# A nanobody against PTS sugar transporter subunit IIA

The starting design is a 118-residue nanobody that sits mainly against helices of PTS sugar transporter subunit IIA from Enorma. All structures and binding outcomes here are computed, and none has been measured.

Target sequence, possibly a single domain: MTQVLVLTHGDFAAGIKSSVDLLLGETDDIGIVALHEGDDIVEFKSKVEQKLEGIDDEEGAFVLVDICGGSPYNTIAQCLQGRNIECLAGVNLPMLIEAVMGARSGKSPQELALLCRTSGEEGIVDVRKRLNIA

Starting nanobody, numbered sequentially along the chain: EVQLQESGGGLVQAGGSLRLSCAASGSIASFYRDGWYRQAPGKQREVVAVITSSGIINYVDSVKGRFTISRDNAKNTVYLQMNSLKPEDTAVYYCNVEKYRIIGIEEWGKGTLVTVSS

In silico complex, binder last:
Amino acid sequence: MTQVLVLTHGDFAAGIKSSVDLLLGETDDIGIVALHEGDDIVEFKSKVEQKLEGIDDEEGAFVLVDICGGSPYNTIAQCLQGRNIECLAGVNLPMLIEAVMGARSGKSPQELALLCRTSGEEGIVDVRKRLNIA
Amino acid sequence: EVQLQESGGGLVQAGGSLRLSCAASGSIASFYRDGWYRQAPGKQREVVAVITSSGIINYVDSVKGRFTISRDNAKNTVYLQMNSLKPEDTAVYYCNVEKYRIIGIEEWGKGTLVTVSS
Repeated sequence: MTQVLVLTHGDFAAGIKSSVDLLLGETDDIGIVALHEGDDIVEFKSKVEQKLEGIDDEEGAFVLVDICGGSPYNTIAQCLQGRNIECLAGVNLPMLIEAVMGARSGKSPQELALLCRTSGEEGIVDVRKRLNIA
Repeated sequence: EVQLQESGGGLVQAGGSLRLSCAASGSIASFYRDGWYRQAPGKQREVVAVITSSGIINYVDSVKGRFTISRDNAKNTVYLQMNSLKPEDTAVYYCNVEKYRIIGIEEWGKGTLVTVSS
């Protein structure tokens, strides 16, 4: 089963997981690593590598990060070469829901990358236009 | 339960075109997402194209610009127009729907074989 990880600045990873838990029931299949103010970047990288080290390459991993070019992004980018890992930046709640449900239904990291991007895009709507409010 | 039936597969020469259809036994207008997947002999299944209820469309890079996914809600049918076909496109093509966003219930067709000769 594809392993799902969320890497963010601050408590965002814990917070977005909390929202998934509310919607899907409490989950134990989302790994999180947070970078807080004052944290050591080398230690953060070590925690990320520890999460990845337990993952069989046949299962692979799908990683969601908060922003492109931030420290979580840069850390995971260093880990991608030669591994069965896919990563999207710009995580939102629809993306994480899709990742969890897709992994449980046997989707590969490559399938999740396209499906989660699609769900994330679908989840961003102009509410005034959607509801036809002038 | 929704039943899906693919059609339109067959043998085609490289550079040719095929149009796959996926007829649903229920209304597709209420489905969250429709998609096409394929599996070549000895390879892992891959997602080819997806379309959402609001019209968001994504393709795997290897088919972008050559394949077009579309829906006809009146006919409860999802299409995959495949142009400029290559031998690498040879696979069994499967239609897939996700009915509900949060529940994650999927339905799959039985597949249709596409063979692209060189």

The binder's CDR2 lies along a helical stretch of the target: V50 and I56 pack against it, N58 hydrogen-bonds to target T118 and E121, and T52 and S54 bond to target E122. In CDR1, Y32 bonds to target S119 and R33 pairs with target E98. Framework residues Y37, R45 and V47 cover target K107, E111 and L114. From CDR3, E106 pairs with target K107, while the binder's E98 lies near the target's own E98.

Each variant is made from the best design so far, the incumbent, and compared with it.

## 1. E to D at position 106

Versus the incumbent, this variant is predicted to be a much weaker binder. Aspartate keeps the charge but is one methylene shorter, and the salt bridge to target K107 dwindles to a marginal contact. Binder Y37 also leaves that lysine, although R33 gains a hydrogen bond to the backbone of target L115. Reach seems to matter as much as charge here.

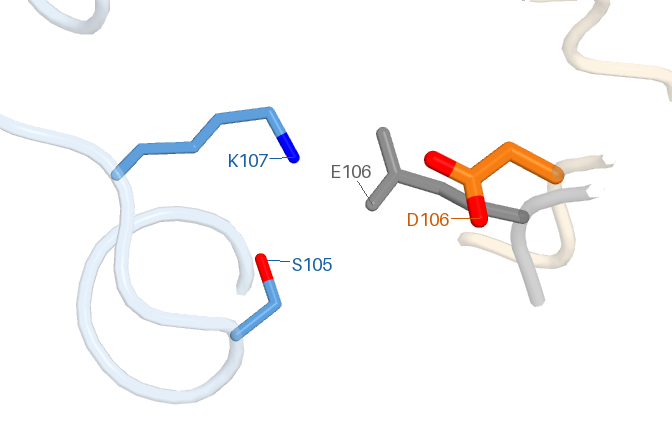
E to D at position 106 beside target S105 and K107, with the old side chain gray, the new one orange and target residues blue. These views use one predicted model apiece and draw its polar contacts as dashes; the description keeps to bonds found in a majority of the models.

## 2. N to R at position 58

With arginine here, the modelled hold on the target loosens drastically. The asparagine packs on target L114 and bonds to T118 and E121, whereas the variant cannot be placed with confidence. A long, charged side chain plausibly does not fit where a compact amide does.

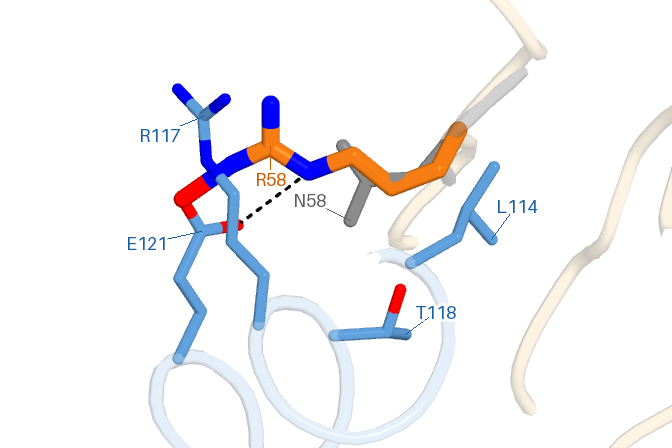
N to R at position 58, with target L114, R117, T118 and E121.

## 3. I to S at position 103

Predicted affinity improves, and this variant becomes the incumbent. Both side chains only graze target M101, and the one new contact puts binder K64 near the like charge of target R117. The contacts do not explain the gain.

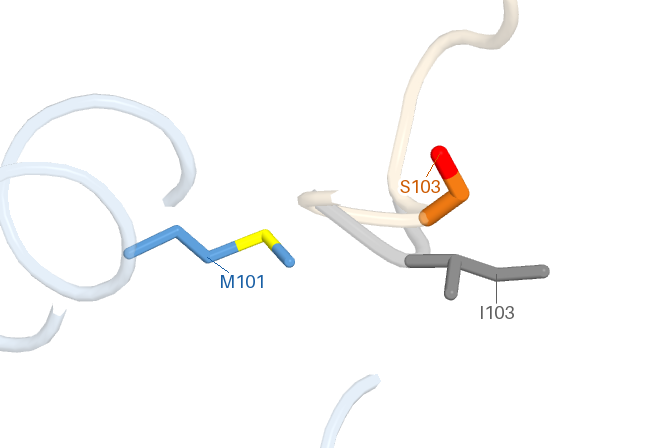
I to S at position 103, with target M101.

## 4. E to N at position 98

The asparagine variant is expected to bind about as tightly as the incumbent, which stays. It removes a negative charge from beside target E98 but makes no lasting contact of its own. Relieving that repulsion is apparently not enough.

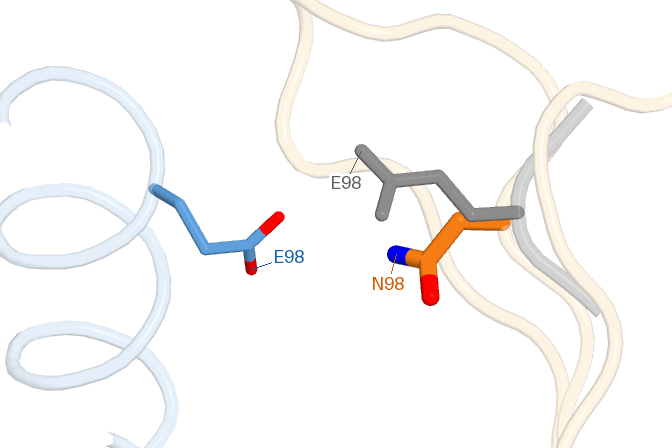
E to N at binder position 98, with target E98.

## 5. Y to L at position 32 and I to L at position 102

In the model, binding moves neither up nor down appreciably, and neither substitution is kept. In CDR1, leucine gives up the hydrogen bond to target S119 and only brushes E122. In CDR3, leucine packs on target I97, where isoleucine skimmed L24 and M101. The pair could be offsetting each other, or both could be harmless.

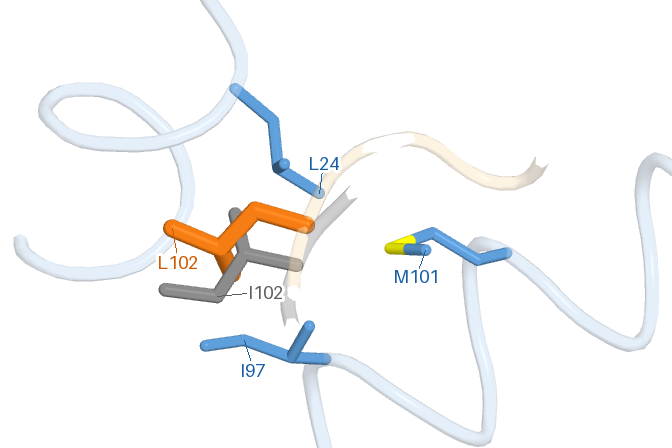
I to L at position 102, with target L24, I97 and M101.

## 6. Y to T at position 59

This substitution is a predicted regression from the incumbent. The CDR2 tyrosine has only glancing contacts with target L114 and R117, and threonine keeps the first. Binder Y37, meanwhile, stops packing on target E111, so the effect may be indirect, through how the nanobody is seated.

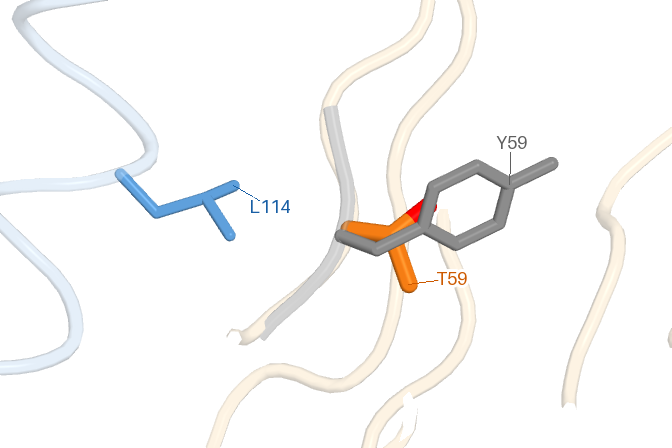
Y to T at position 59, with target L114.

## 7. G to I at position 104

The isoleucine variant is probably the weaker binder, by the model's estimate. It packs on target M101, which glycine scarcely reaches, so the added contact does not account for the result. Glycine may allow CDR3 a backbone shape that a branched residue resists.

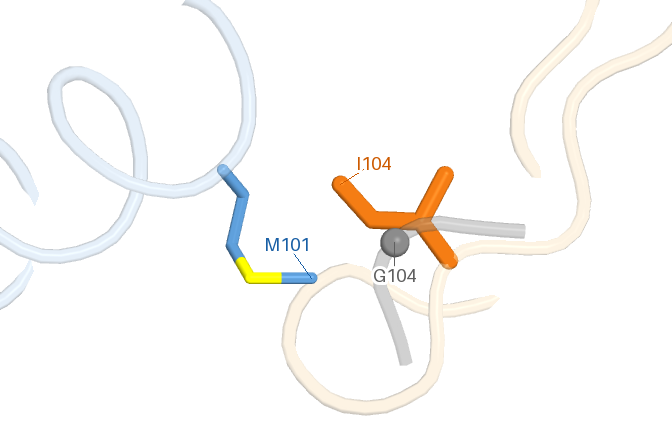
G to I at position 104, with target M101.

## 8. R to L at position 101

With leucine in place, the predicted grip tightens, giving a new incumbent. The arginine forms a salt bridge with target E122 but also approaches the positive R130. Leucine instead packs on target P94, I97 and E98, while binder I56 loses its packing on E122. Covering this largely nonpolar patch seems worth more than an ion pair with a like charge nearby.

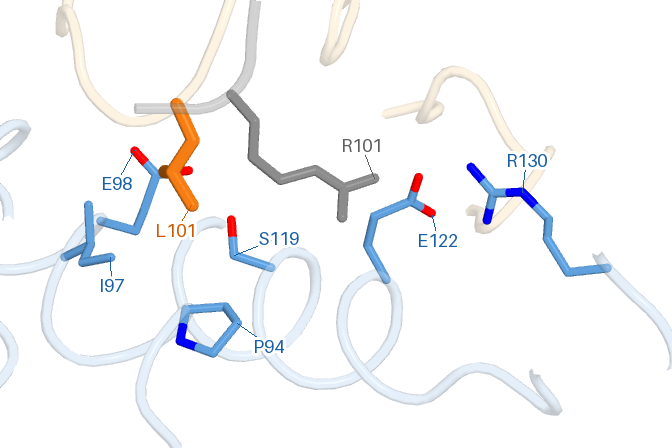
R to L at position 101, with target P94, I97, E98, S119, E122 and R130.

## 9. V to A at position 50 and N to P at position 58

Computed affinity worsens severely, and the model finds no reliable placement for the binder. Alanine trims a side chain that packs on target L114 and T118. Proline removes the amide that bonds to target T118 and E121, and it constrains the backbone. Either change could unseat CDR2.

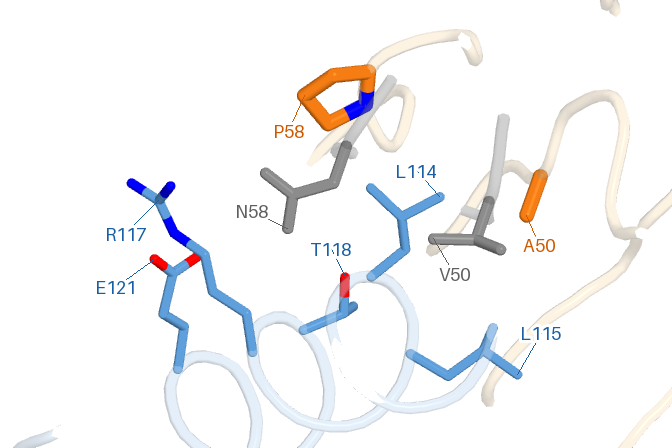
V to A at position 50 and N to P at position 58, with target L114, L115, R117, T118 and E121.

## 10. Y to H at position 32

The histidine variant binds more loosely in the model. It preserves the hydrogen bond to target S119 but loses the tyrosine's packing on E122. That is an incomplete explanation, since leucine in variant 5 makes little contact at all and is tolerated, albeit alongside a second substitution.

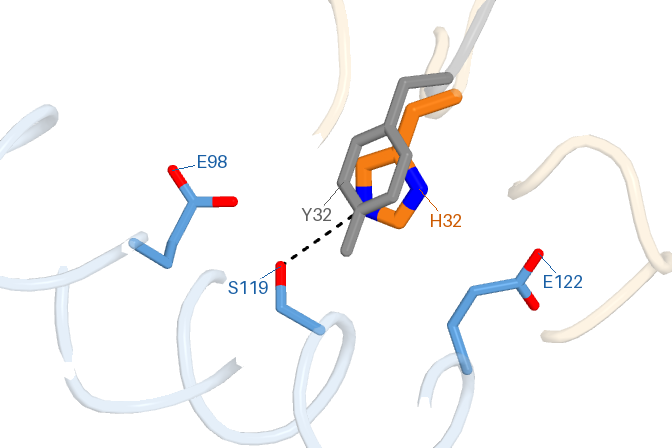
Y to H at position 32, with target E98, S119 and E122.

## 11. I to L at position 102

Predicted binding stays about level, so isoleucine remains. Leucine packs on target L23 and I97, where isoleucine has only light contact with those residues, L24 and M101. Closer packing brings no evident advantage.

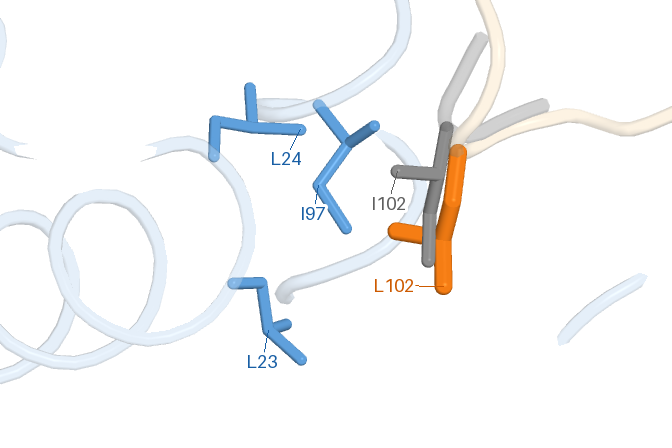
I to L at position 102, with target L23, L24 and I97.

## 12. E to Y at position 98 and Y to D at position 100

This pair is a predicted improvement and becomes the incumbent. The new tyrosine packs on target E98, replacing a like-charge approach, while position 100 has no persistent target contact before or after. Binder I102 now packs on target L23 and I97, and S54 adds a backbone hydrogen bond to target E122. Given variant 4, charge removal alone is an unlikely explanation, but the gain cannot be assigned to either substitution.

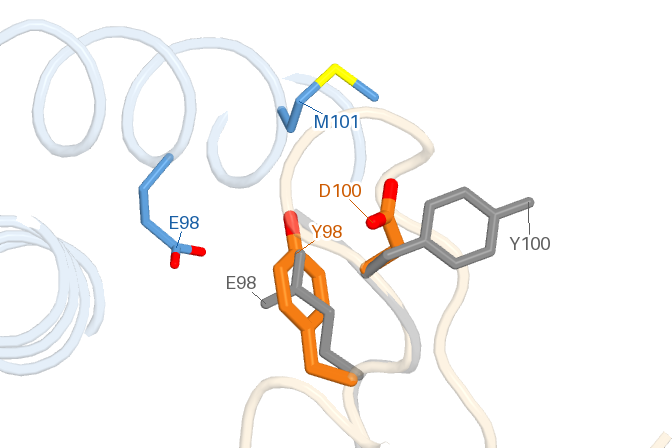
E to Y at binder position 98 and Y to D at position 100, with target E98 and M101.

## 13. N to M at position 58 and L to Y at position 101

Against the incumbent, this variant is expected to bind far more weakly. Methionine packs on target L114, R117, T118 and E121 but loses the asparagine's hydrogen bonds. Tyrosine retains only target I97 from the leucine's patch. Binder Y32 gains contact with target S119, yet Y37 and R45 pull away from target K107, and R45 loses its salt bridge to E111. The binder seems to shift as a whole, and either substitution could be responsible.

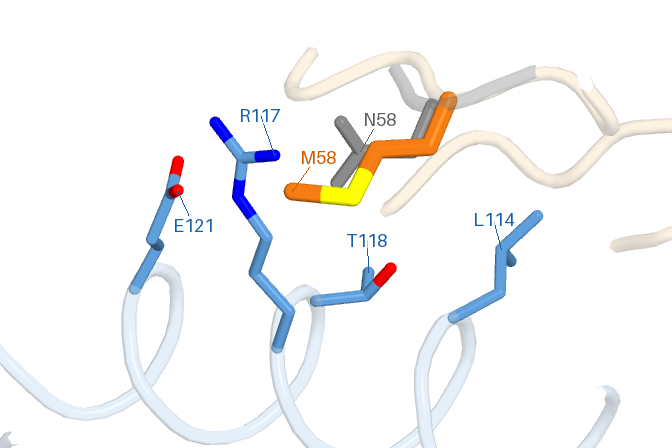
N to M at position 58, with target L114, R117, T118 and E121.

## 14. I to L at position 102

On the current incumbent, the modelled hold is essentially unchanged, and the substitution is not kept. Both isomers pack on target L23 and I97, though binder S54 loses its backbone bond to target E122. This hydrophobic site appears indifferent to where the side chain branches.

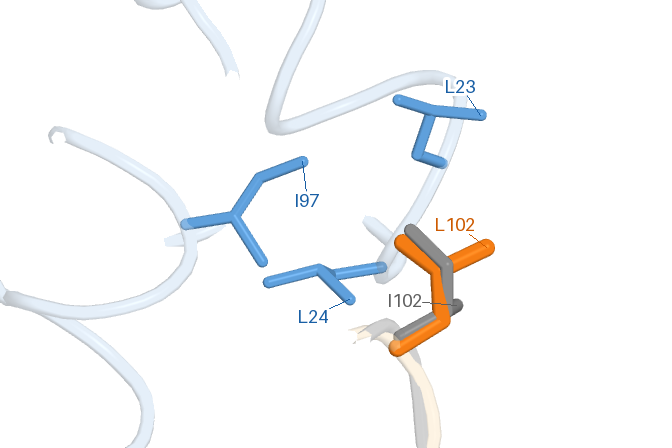
I to L at position 102, with target L23, L24 and I97.

## 15. Y to F at position 59

Predicted affinity is maintained, and tyrosine stays. Both rings just graze target L114, and binder I102 loses its packing on target L23 and I97 without apparent cost. Set beside the threonine result, this suggests that the ring matters and its hydroxyl is dispensable.

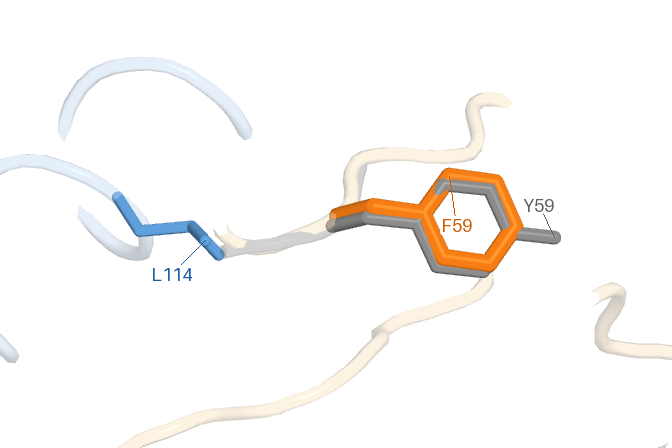
Y to F at position 59, with target L114.

## 16. G to W at position 104

The tryptophan variant is computed to bind less tightly. Its ring packs on target M101, G102 and S105, far more than glycine reaches, but binder I102 comes off target I97. As with isoleucine, added bulk here may distort CDR3 at a cost the new contacts cannot repay.

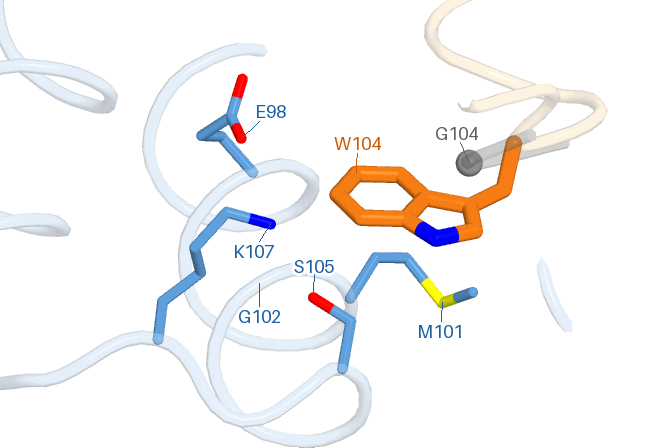
G to W at position 104, with target E98, M101, G102, S105 and K107.

## 17. S to K at position 53

Modelled binding hardly moves, and the incumbent stands. Serine hydrogen-bonds to target E122, whereas lysine merely brushes it and forms no salt bridge. Binder I102 also loses its packing on target I97. With binder T52 and S54 still bonding to E122, the serine's contribution may be redundant.

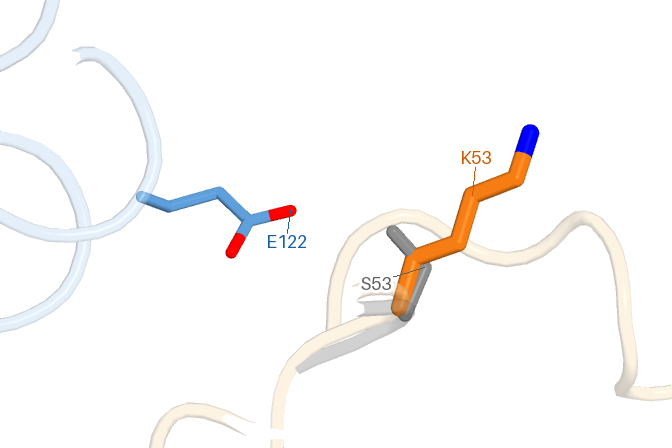
S to K at position 53, with target E122.

## The resulting design

The overall best is variant 12, which carries E to Y at position 98, Y to D at 100, R to L at 101 and I to S at 103, all in CDR3. Its interface is modelled with confidence, and it is predicted to bind far better than the starting design.

Final sequence: EVQLQESGGGLVQAGGSLRLSCAASGSIASFYRDGWYRQAPGKQREVVAVITSSGIINYVDSVKGRFTISRDNAKNTVYLQMNSLKPEDTAVYYCNVYKDLISGIEEWGKGTLVTVSS

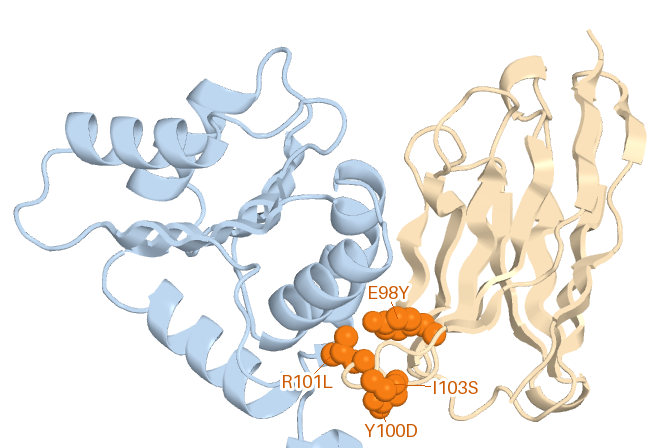
The final complex, with the target pale blue, the binder pale orange and side chains that differ from the start as orange spheres.

## What this target wants

The predictions favor keeping CDR2 seated on target L114, T118, E121 and E122, with a compact hydrogen-bonding amide at binder position 58, nonpolar packing from V50 and small hydroxyl side chains at 52 and 54. Every variant that replaces N58 fares far worse, though only arginine is tested alone. Toward target K107, they favor the full reach of glutamate at binder 106, with Y37 and R45 engaging target K107 and E111.

In CDR3, they favor leucine at 101 against target P94, I97 and E98, either isoleucine or leucine at 102, serine over isoleucine at 103, and Y98 and D100 as a pair. They argue against bulky residues at binder 104, histidine at 32 and losing the aromatic ring at 59, and against assuming that more contact means a better design.